# Fitting a nanobody to a bacterial peptidoglycan hydrolase-like protein

How do you grip a surface where charged and greasy side chains sit side by side? Covering a nonpolar patch is usually favorable, but covering a charge strips away its water, and the binder has to offer something in return. That is the problem at this largely helical site on a Bacillaceae peptidoglycan hydrolase-like protein with a peptidoglycan-binding domain.

The target sequence: MILRHGDRGKNVEQLQEDLLTLGENLPNYGADGHFGDETEAAVRSFQSRHNLHVDGVVGPETFGQIERLLAADEELYRVQVGAFSTRENAETIEEQLKNDGYDTYIVKG

The starting binder, a nanobody of 115 residues: QVQLVESGGALVQPGGSLRLSCAASGFTVSDRWMRWYRQAPGKEREWVAGMNADGDYTSYEDSVKGRFTISRDDARNTVYLQMNSLKPEDTAVYYCNVLVERNYWGQGTQVTVSS

Residues are numbered sequentially along each chain, without an antibody numbering scheme, and CDR1, CDR2 and CDR3 are the nanobody's binding loops. All the structures and outcomes here come from computation, and none has been measured in a lab. At each step, a script makes one or more swaps in the parent sequence, meaning the best design so far, and the variant is compared with that parent.

1. What does Asp54Gln do in CDR2, where the aspartate only grazes the target's Lys10? Predicted affinity falls sharply. The glutamine rests against Lys10, and the binder's Arg102 picks up a contact with target Glu75. These gains do not explain the drop, though losing a negative charge near a lysine may contribute. The parent sequence stays as it is.

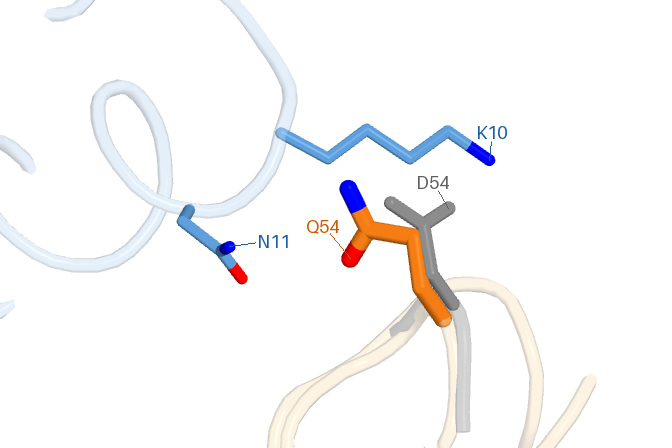
Asp54Gln beside target Lys10 and Asn11, with the old side chain in gray, the new one in orange and target residues in blue. Only one of the repeated predictions is pictured each time, with dashes for its possible hydrogen bonds; the text follows the consensus of the predictions, so the two can differ.

2. How do Arg35Tyr and Leu99Tyr fare together? Arg35, in CDR1, forms salt bridges with target Asp18 and Glu67, while Leu99, in CDR3, leans on target Glu17 and Thr21. The pair is predicted to impair binding severely and is dropped. The variant has no reliable placement on the target, so there are no new contacts to read. Lost charge pairing or added bulk could be responsible.

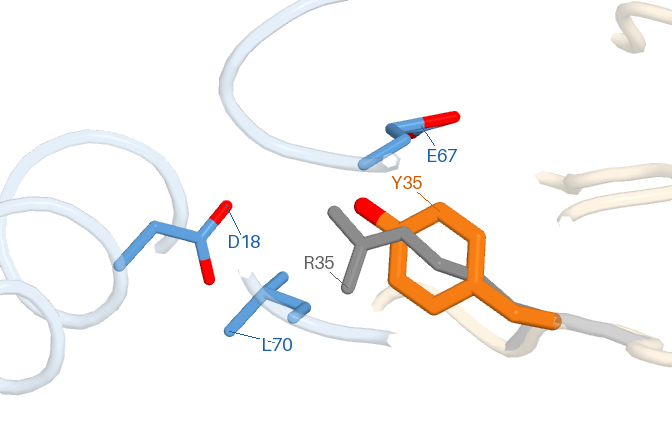
Arg35Tyr, overlaid on the parent's pose, with target Asp18, Glu67 and Leu70.

3. What about Arg32Leu with Asp54Ser? Arg32, in CDR1, makes a salt bridge to target Glu17, and Asp54 sits at the fringe of target Lys10. The predicted effect is strongly negative, and the binding geometry becomes uncertain. Each swap removes a charge near an opposite one on the target, which may matter, but their effects cannot be separated.

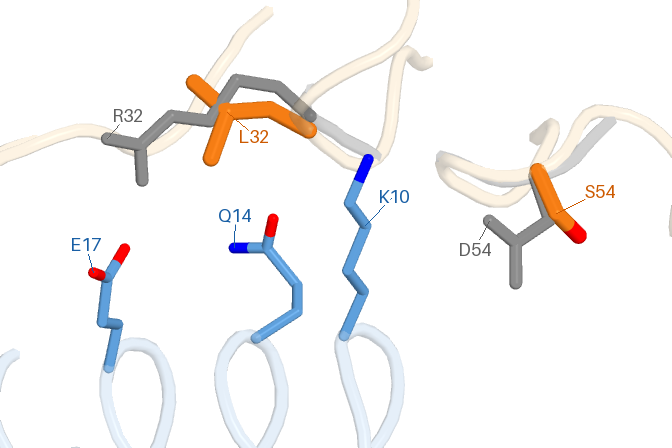
Arg32Leu and Asp54Ser, superimposed on the parent's pose, near target Lys10, Gln14 and Glu17.

4. What happens when Arg35Phe alone replaces the arginine that bridges target Asp18 and Glu67? Predicted affinity plunges, and no convincing complex emerges. Phenylalanine is large but offers neither a positive charge nor side-chain hydrogen bonds, so it probably leaves those acids without a partner.

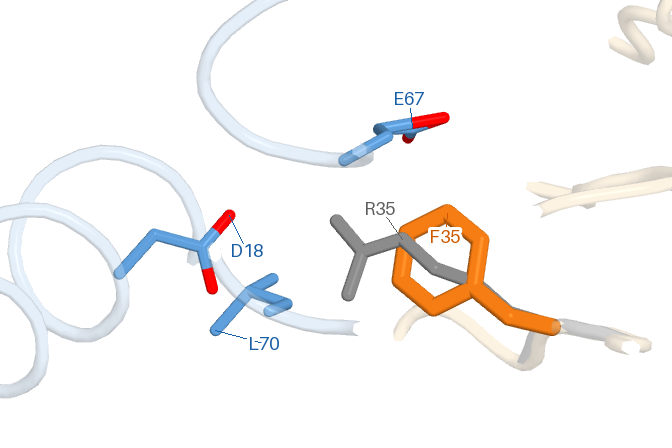
Arg35Phe, laid over the parent's pose, facing target Asp18, Glu67 and Leu70.

5. How does the design respond to Trp33Tyr plus Glu101Asn? Trp33, in CDR1, nestles among target Met1, Asn11, Gln14 and Phe63, and its backbone hydrogen-bonds to Gln14. Glu101, in CDR3, just brushes target Thr21. These swaps are predicted to impair binding greatly, leaving the nanobody's position unresolved. The smaller ring at position 33 is the natural suspect, although this step does not isolate it.

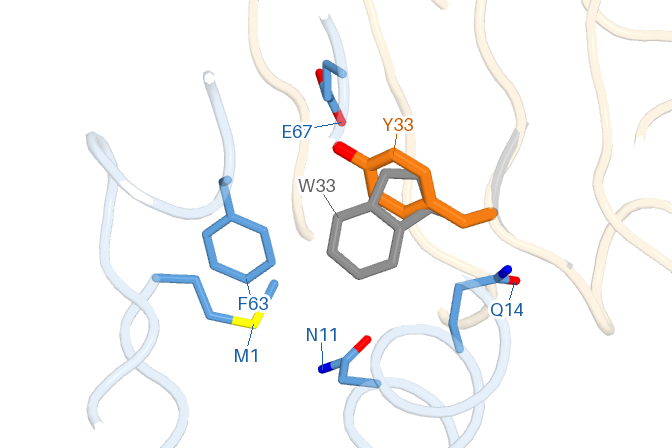
Trp33Tyr, overlaid on the parent's pose, among target Met1, Asn11, Gln14, Phe63 and Glu67.

6. What does Trp33Thr do by itself, where the tryptophan spans target Met1, Asn11, Gln14 and Phe63? The predicted effect is large and negative. No dependable bound structure results, plausibly because a short, branched side chain cannot cover the surface that a broad indole ring does.

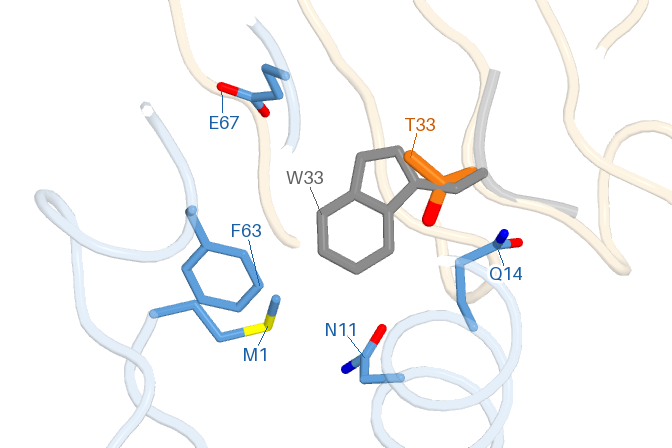
Trp33Thr with target Met1, Asn11, Gln14, Phe63 and Glu67.

7. What comes of combining Ser30Tyr and Arg35Asp in CDR1? The serine hardly reaches target Lys10, while the arginine pairs with target Asp18 and Glu67. Predicted affinity falls a long way, with no clear docking arrangement. An aspartate would be expected to repel those acids, though the new tyrosine may also play a part.

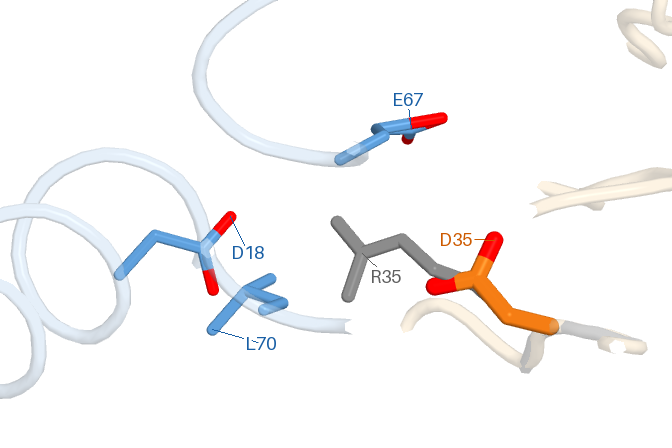
Arg35Asp, superimposed on the parent's pose, beside target Asp18, Glu67 and Leu70.

8. What if Trp33Asn puts an amide where the ring meets the target's polar Asn11 and Gln14 and nonpolar Met1 and Phe63? The swap is predicted to impair binding heavily, and the modelled placement cannot be trusted. As with threonine, hydrogen-bonding groups appear to be a poor substitute for a wide aromatic face.

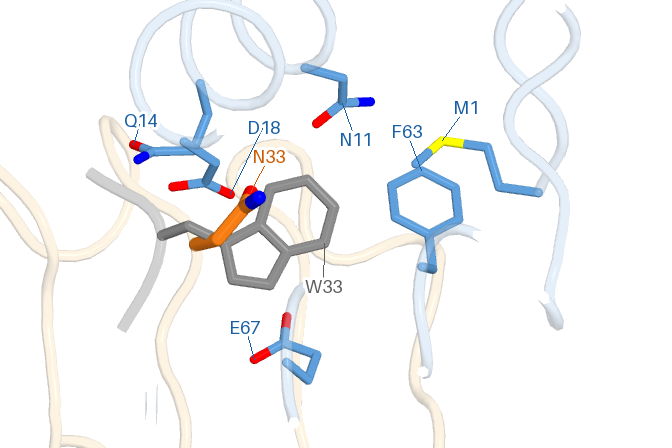
Trp33Asn among target Met1, Asn11, Gln14, Asp18, Phe63 and Glu67.

9. How does Arg35Tyr behave alongside Asn103Ser? Arg35 holds target Asp18 and Glu67, while Asn103, in CDR3, hydrogen-bonds to the target backbone at Leu70 and Asp73 and to the Asp73 side chain. Predicted affinity drops steeply, and no settled complex is found. This fits a need for arginine at position 35, but the shorter serine could add to the loss.

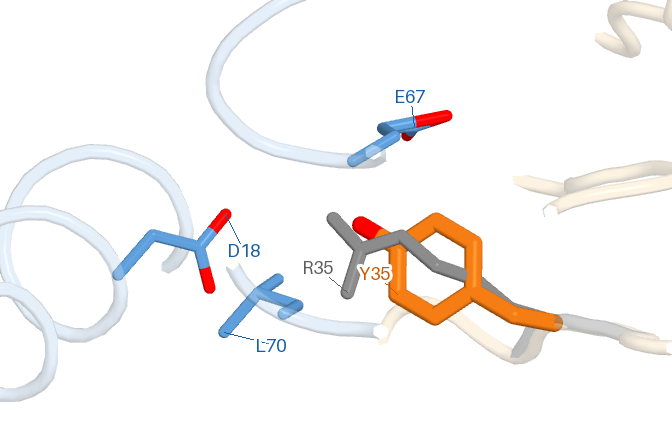
Arg35Tyr, laid over the parent's pose, near target Asp18, Glu67 and Leu70.

10. What is the effect of Asp31Asn, at a CDR1 aspartate that forms a salt bridge with target Lys10? Predicted affinity is about the same, and the swap is not kept. The asparagine makes only glancing contact with Lys10, and the binder's Arg45 loses its hydrogen bond to the backbone of target Ala71. The bridge may be worth little overall, as is common when water competes for the charges.

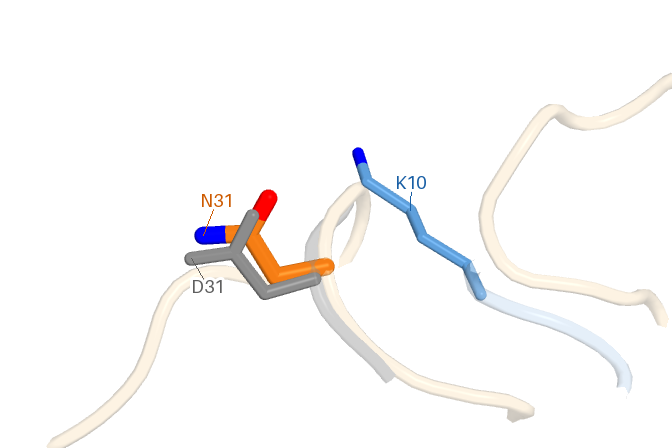
Asp31Asn next to target Lys10.

11. What follows from Arg102Asp, a charge reversal at a CDR3 residue with no consistent target contact? The predicted effect is neutral. The aspartate gains a salt bridge to target Arg78, but the attraction may only repay the cost of shedding water and ordering the side chains. The starting design remains the parent sequence.

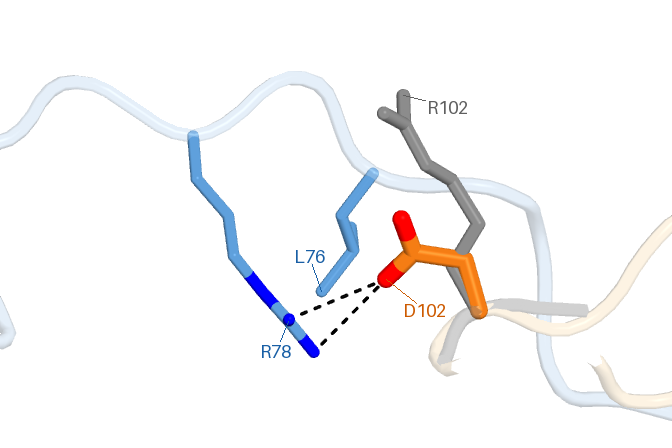
Arg102Asp with target Leu76 and Arg78.

12. What does Leu99Ile change, where the CDR3 leucine lies against target Glu17 and Thr21? Predicted affinity rises, and this variant becomes the parent sequence. Isoleucine keeps the Glu17 contact and trades Thr21 for target Leu70. It is the same size as leucine but branches closer to the backbone, a shape that seems to bring it to a more hydrophobic partner.

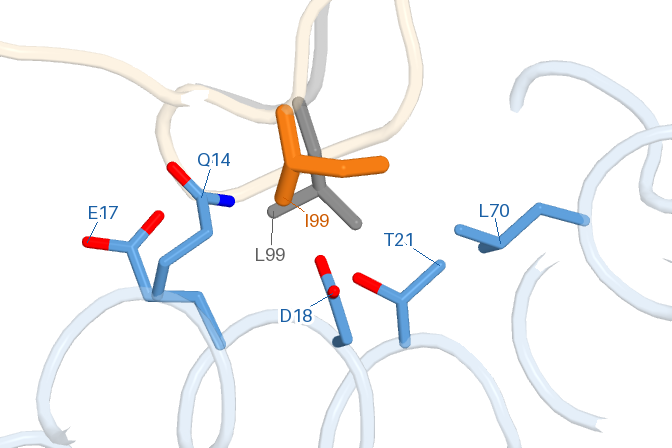
Leu99Ile among target Gln14, Glu17, Asp18, Thr21 and Leu70.

13. How does Asn52Lys fare in CDR2, where the asparagine hydrogen-bonds to target Asn11? It is predicted to improve binding and is carried forward. The lysine gives up that bond and lies against target Met1 and Phe63. Nearby, the binder's Trp33 shifts from target Met1 to Leu3, while its Asp31 and Arg32 gain packing against target Lys10 and Gln14, respectively. Lys52 forms no salt bridge, so the benefit probably comes from its long hydrocarbon stem and the closer fit around it.

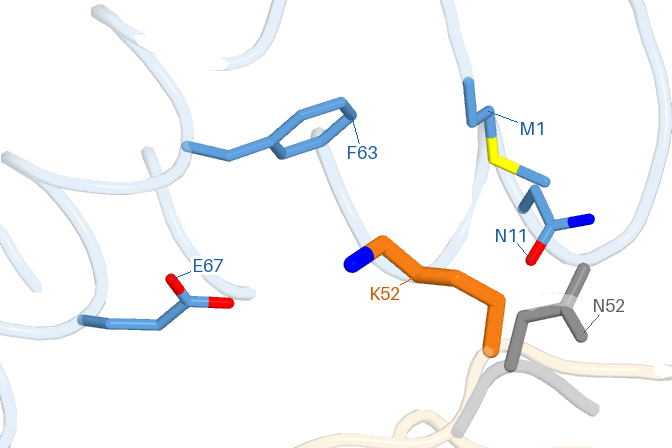
Asn52Lys with target Met1, Asn11, Phe63 and Glu67.

14. What do Arg35His and Tyr57Arg do together? Arg35 still bridges target Asp18 and Glu67, and Tyr57, in CDR2, rests on target Met1 and hydrogen-bonds to its backbone. The predicted effect is severely negative, with no credible bound arrangement, and the pair is discarded. Histidine is shorter than arginine and mostly uncharged at neutral pH, so it likely serves the acids poorly, though losing the tyrosine may also hurt.

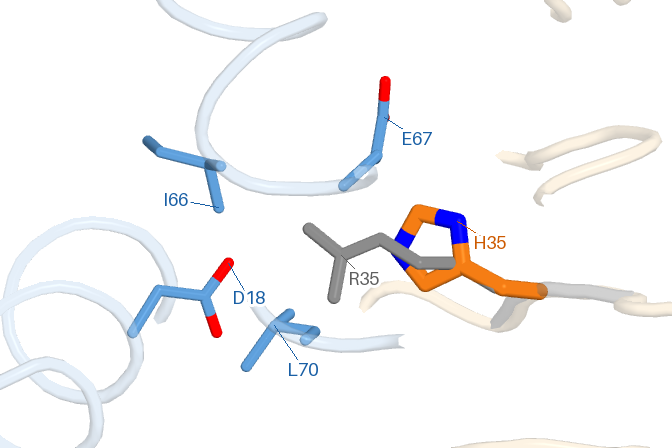
Arg35His, overlaid on the parent's pose, with target Asp18, Ile66, Glu67 and Leu70.

15. What about Arg32Lys, where the arginine touches target Gln14 and forms a salt bridge with target Glu17? Predicted affinity holds roughly steady, and the parent sequence is retained. Lysine keeps the Gln14 contact without the bridge, and the binder's Arg102 loses a hydrogen bond it has in the parent to the backbone of target Leu76. A long, positive side chain may be enough at position 32.

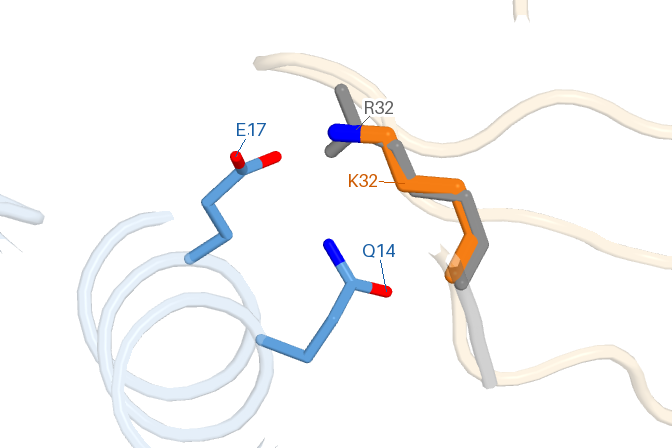
Arg32Lys beside target Gln14 and Glu17.

16. What happens when Arg35Thr places a small polar residue where arginine reaches target Asp18 and Glu67? Predicted affinity falls far below the parent's, and the nanobody cannot be placed with any certainty. Threonine presumably lacks both the reach and the charge to satisfy these acids.

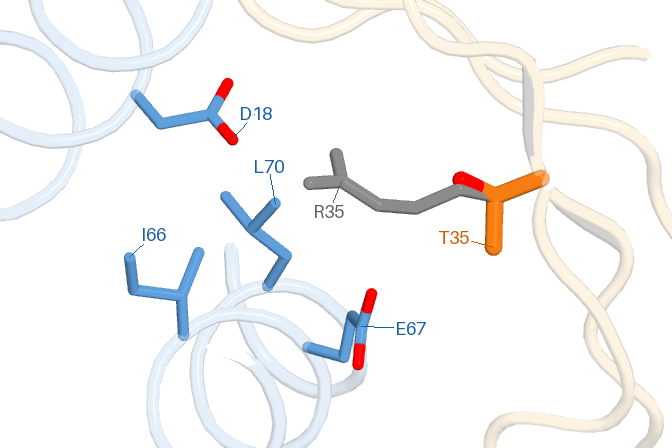
Arg35Thr, superimposed on the parent's pose, near target Asp18, Ile66, Glu67 and Leu70.

17. How does CDR3 take Ile99Val with Glu101Gly? Ile99 sits against target Glu17 and Leu70, with a hydrogen bond from its backbone to target Gln14, and the backbone of Glu101 bonds to Glu17. The predicted effect is positive, and both swaps are kept. Those contacts survive, and valine also touches target Asp18, although the binder's Arg102 loses its hydrogen bond to the target backbone at Leu76, as do its Asn103 and Trp105 at Asp73. Valine may fit more snugly, or removing the glutamate may ease repulsion from Glu17, but neither swap is tested alone.

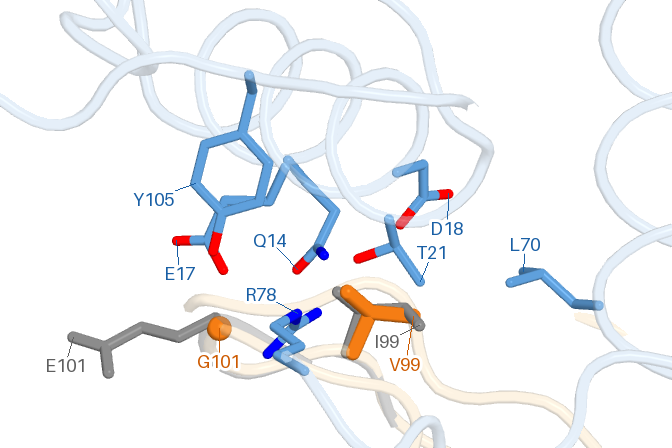
Ile99Val and Glu101Gly with target residues including Gln14, Glu17, Asp18, Thr21 and Leu70.

The best design overall carries Asn52Lys, Leu99Val and Glu101Gly relative to the start. Its predicted binding is far better than the starting nanobody's, and its interface is modelled with confidence.

The final sequence: QVQLVESGGALVQPGGSLRLSCAASGFTVSDRWMRWYRQAPGKEREWVAGMKADGDYTSYEDSVKGRFTISRDDARNTVYLQMNSLKPEDTAVYYCNVVVGRNYWGQGTQVTVSS

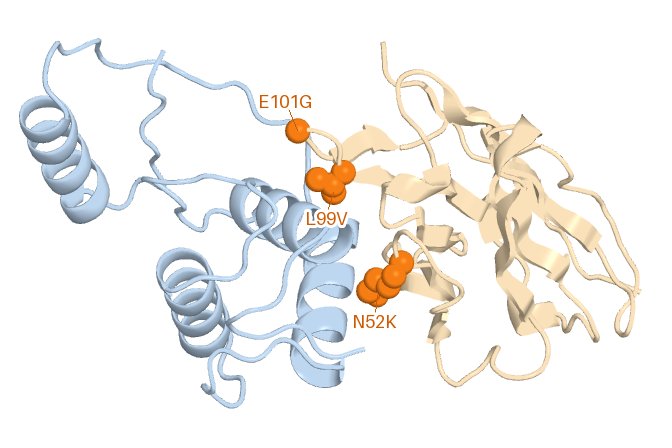
The whole final complex, with the target in pale blue, the binder in pale orange and side chains that differ from the start as orange spheres.

So what does this target want from a binder? The predictions favor an interface anchored by the binder's Arg35 and Trp33. Arginine supplies a long, positive side chain for target Asp18 and Glu67, and tryptophan spreads a broad ring across target Leu3, Asn11, Gln14, Leu15, Asp18 and Phe63. Every variant that replaces either has much lower predicted affinity. The framework residues Tyr37, Arg45, Trp47 and Trp105 meet the target helix bearing Glu67, Leu70 and Ala71, though no swap tests their importance.

Around those anchors, the predictions favor lysine at binder position 52, where its stem can reach target Met1 and Phe63, and a compact, beta-branched hydrophobic residue at 99, with valine accompanied by glycine at 101 in the best design. Binder positions 31, 32 and 102 tolerate the single swaps tried, so a salt bridge gained or lost is a poor guide by itself. The changes to avoid are shrinking Trp33, putting a neutral or acidic residue in place of Arg35, and neutralizing Asp54, which looks marginal at first but pairs with target Lys10 in the final model.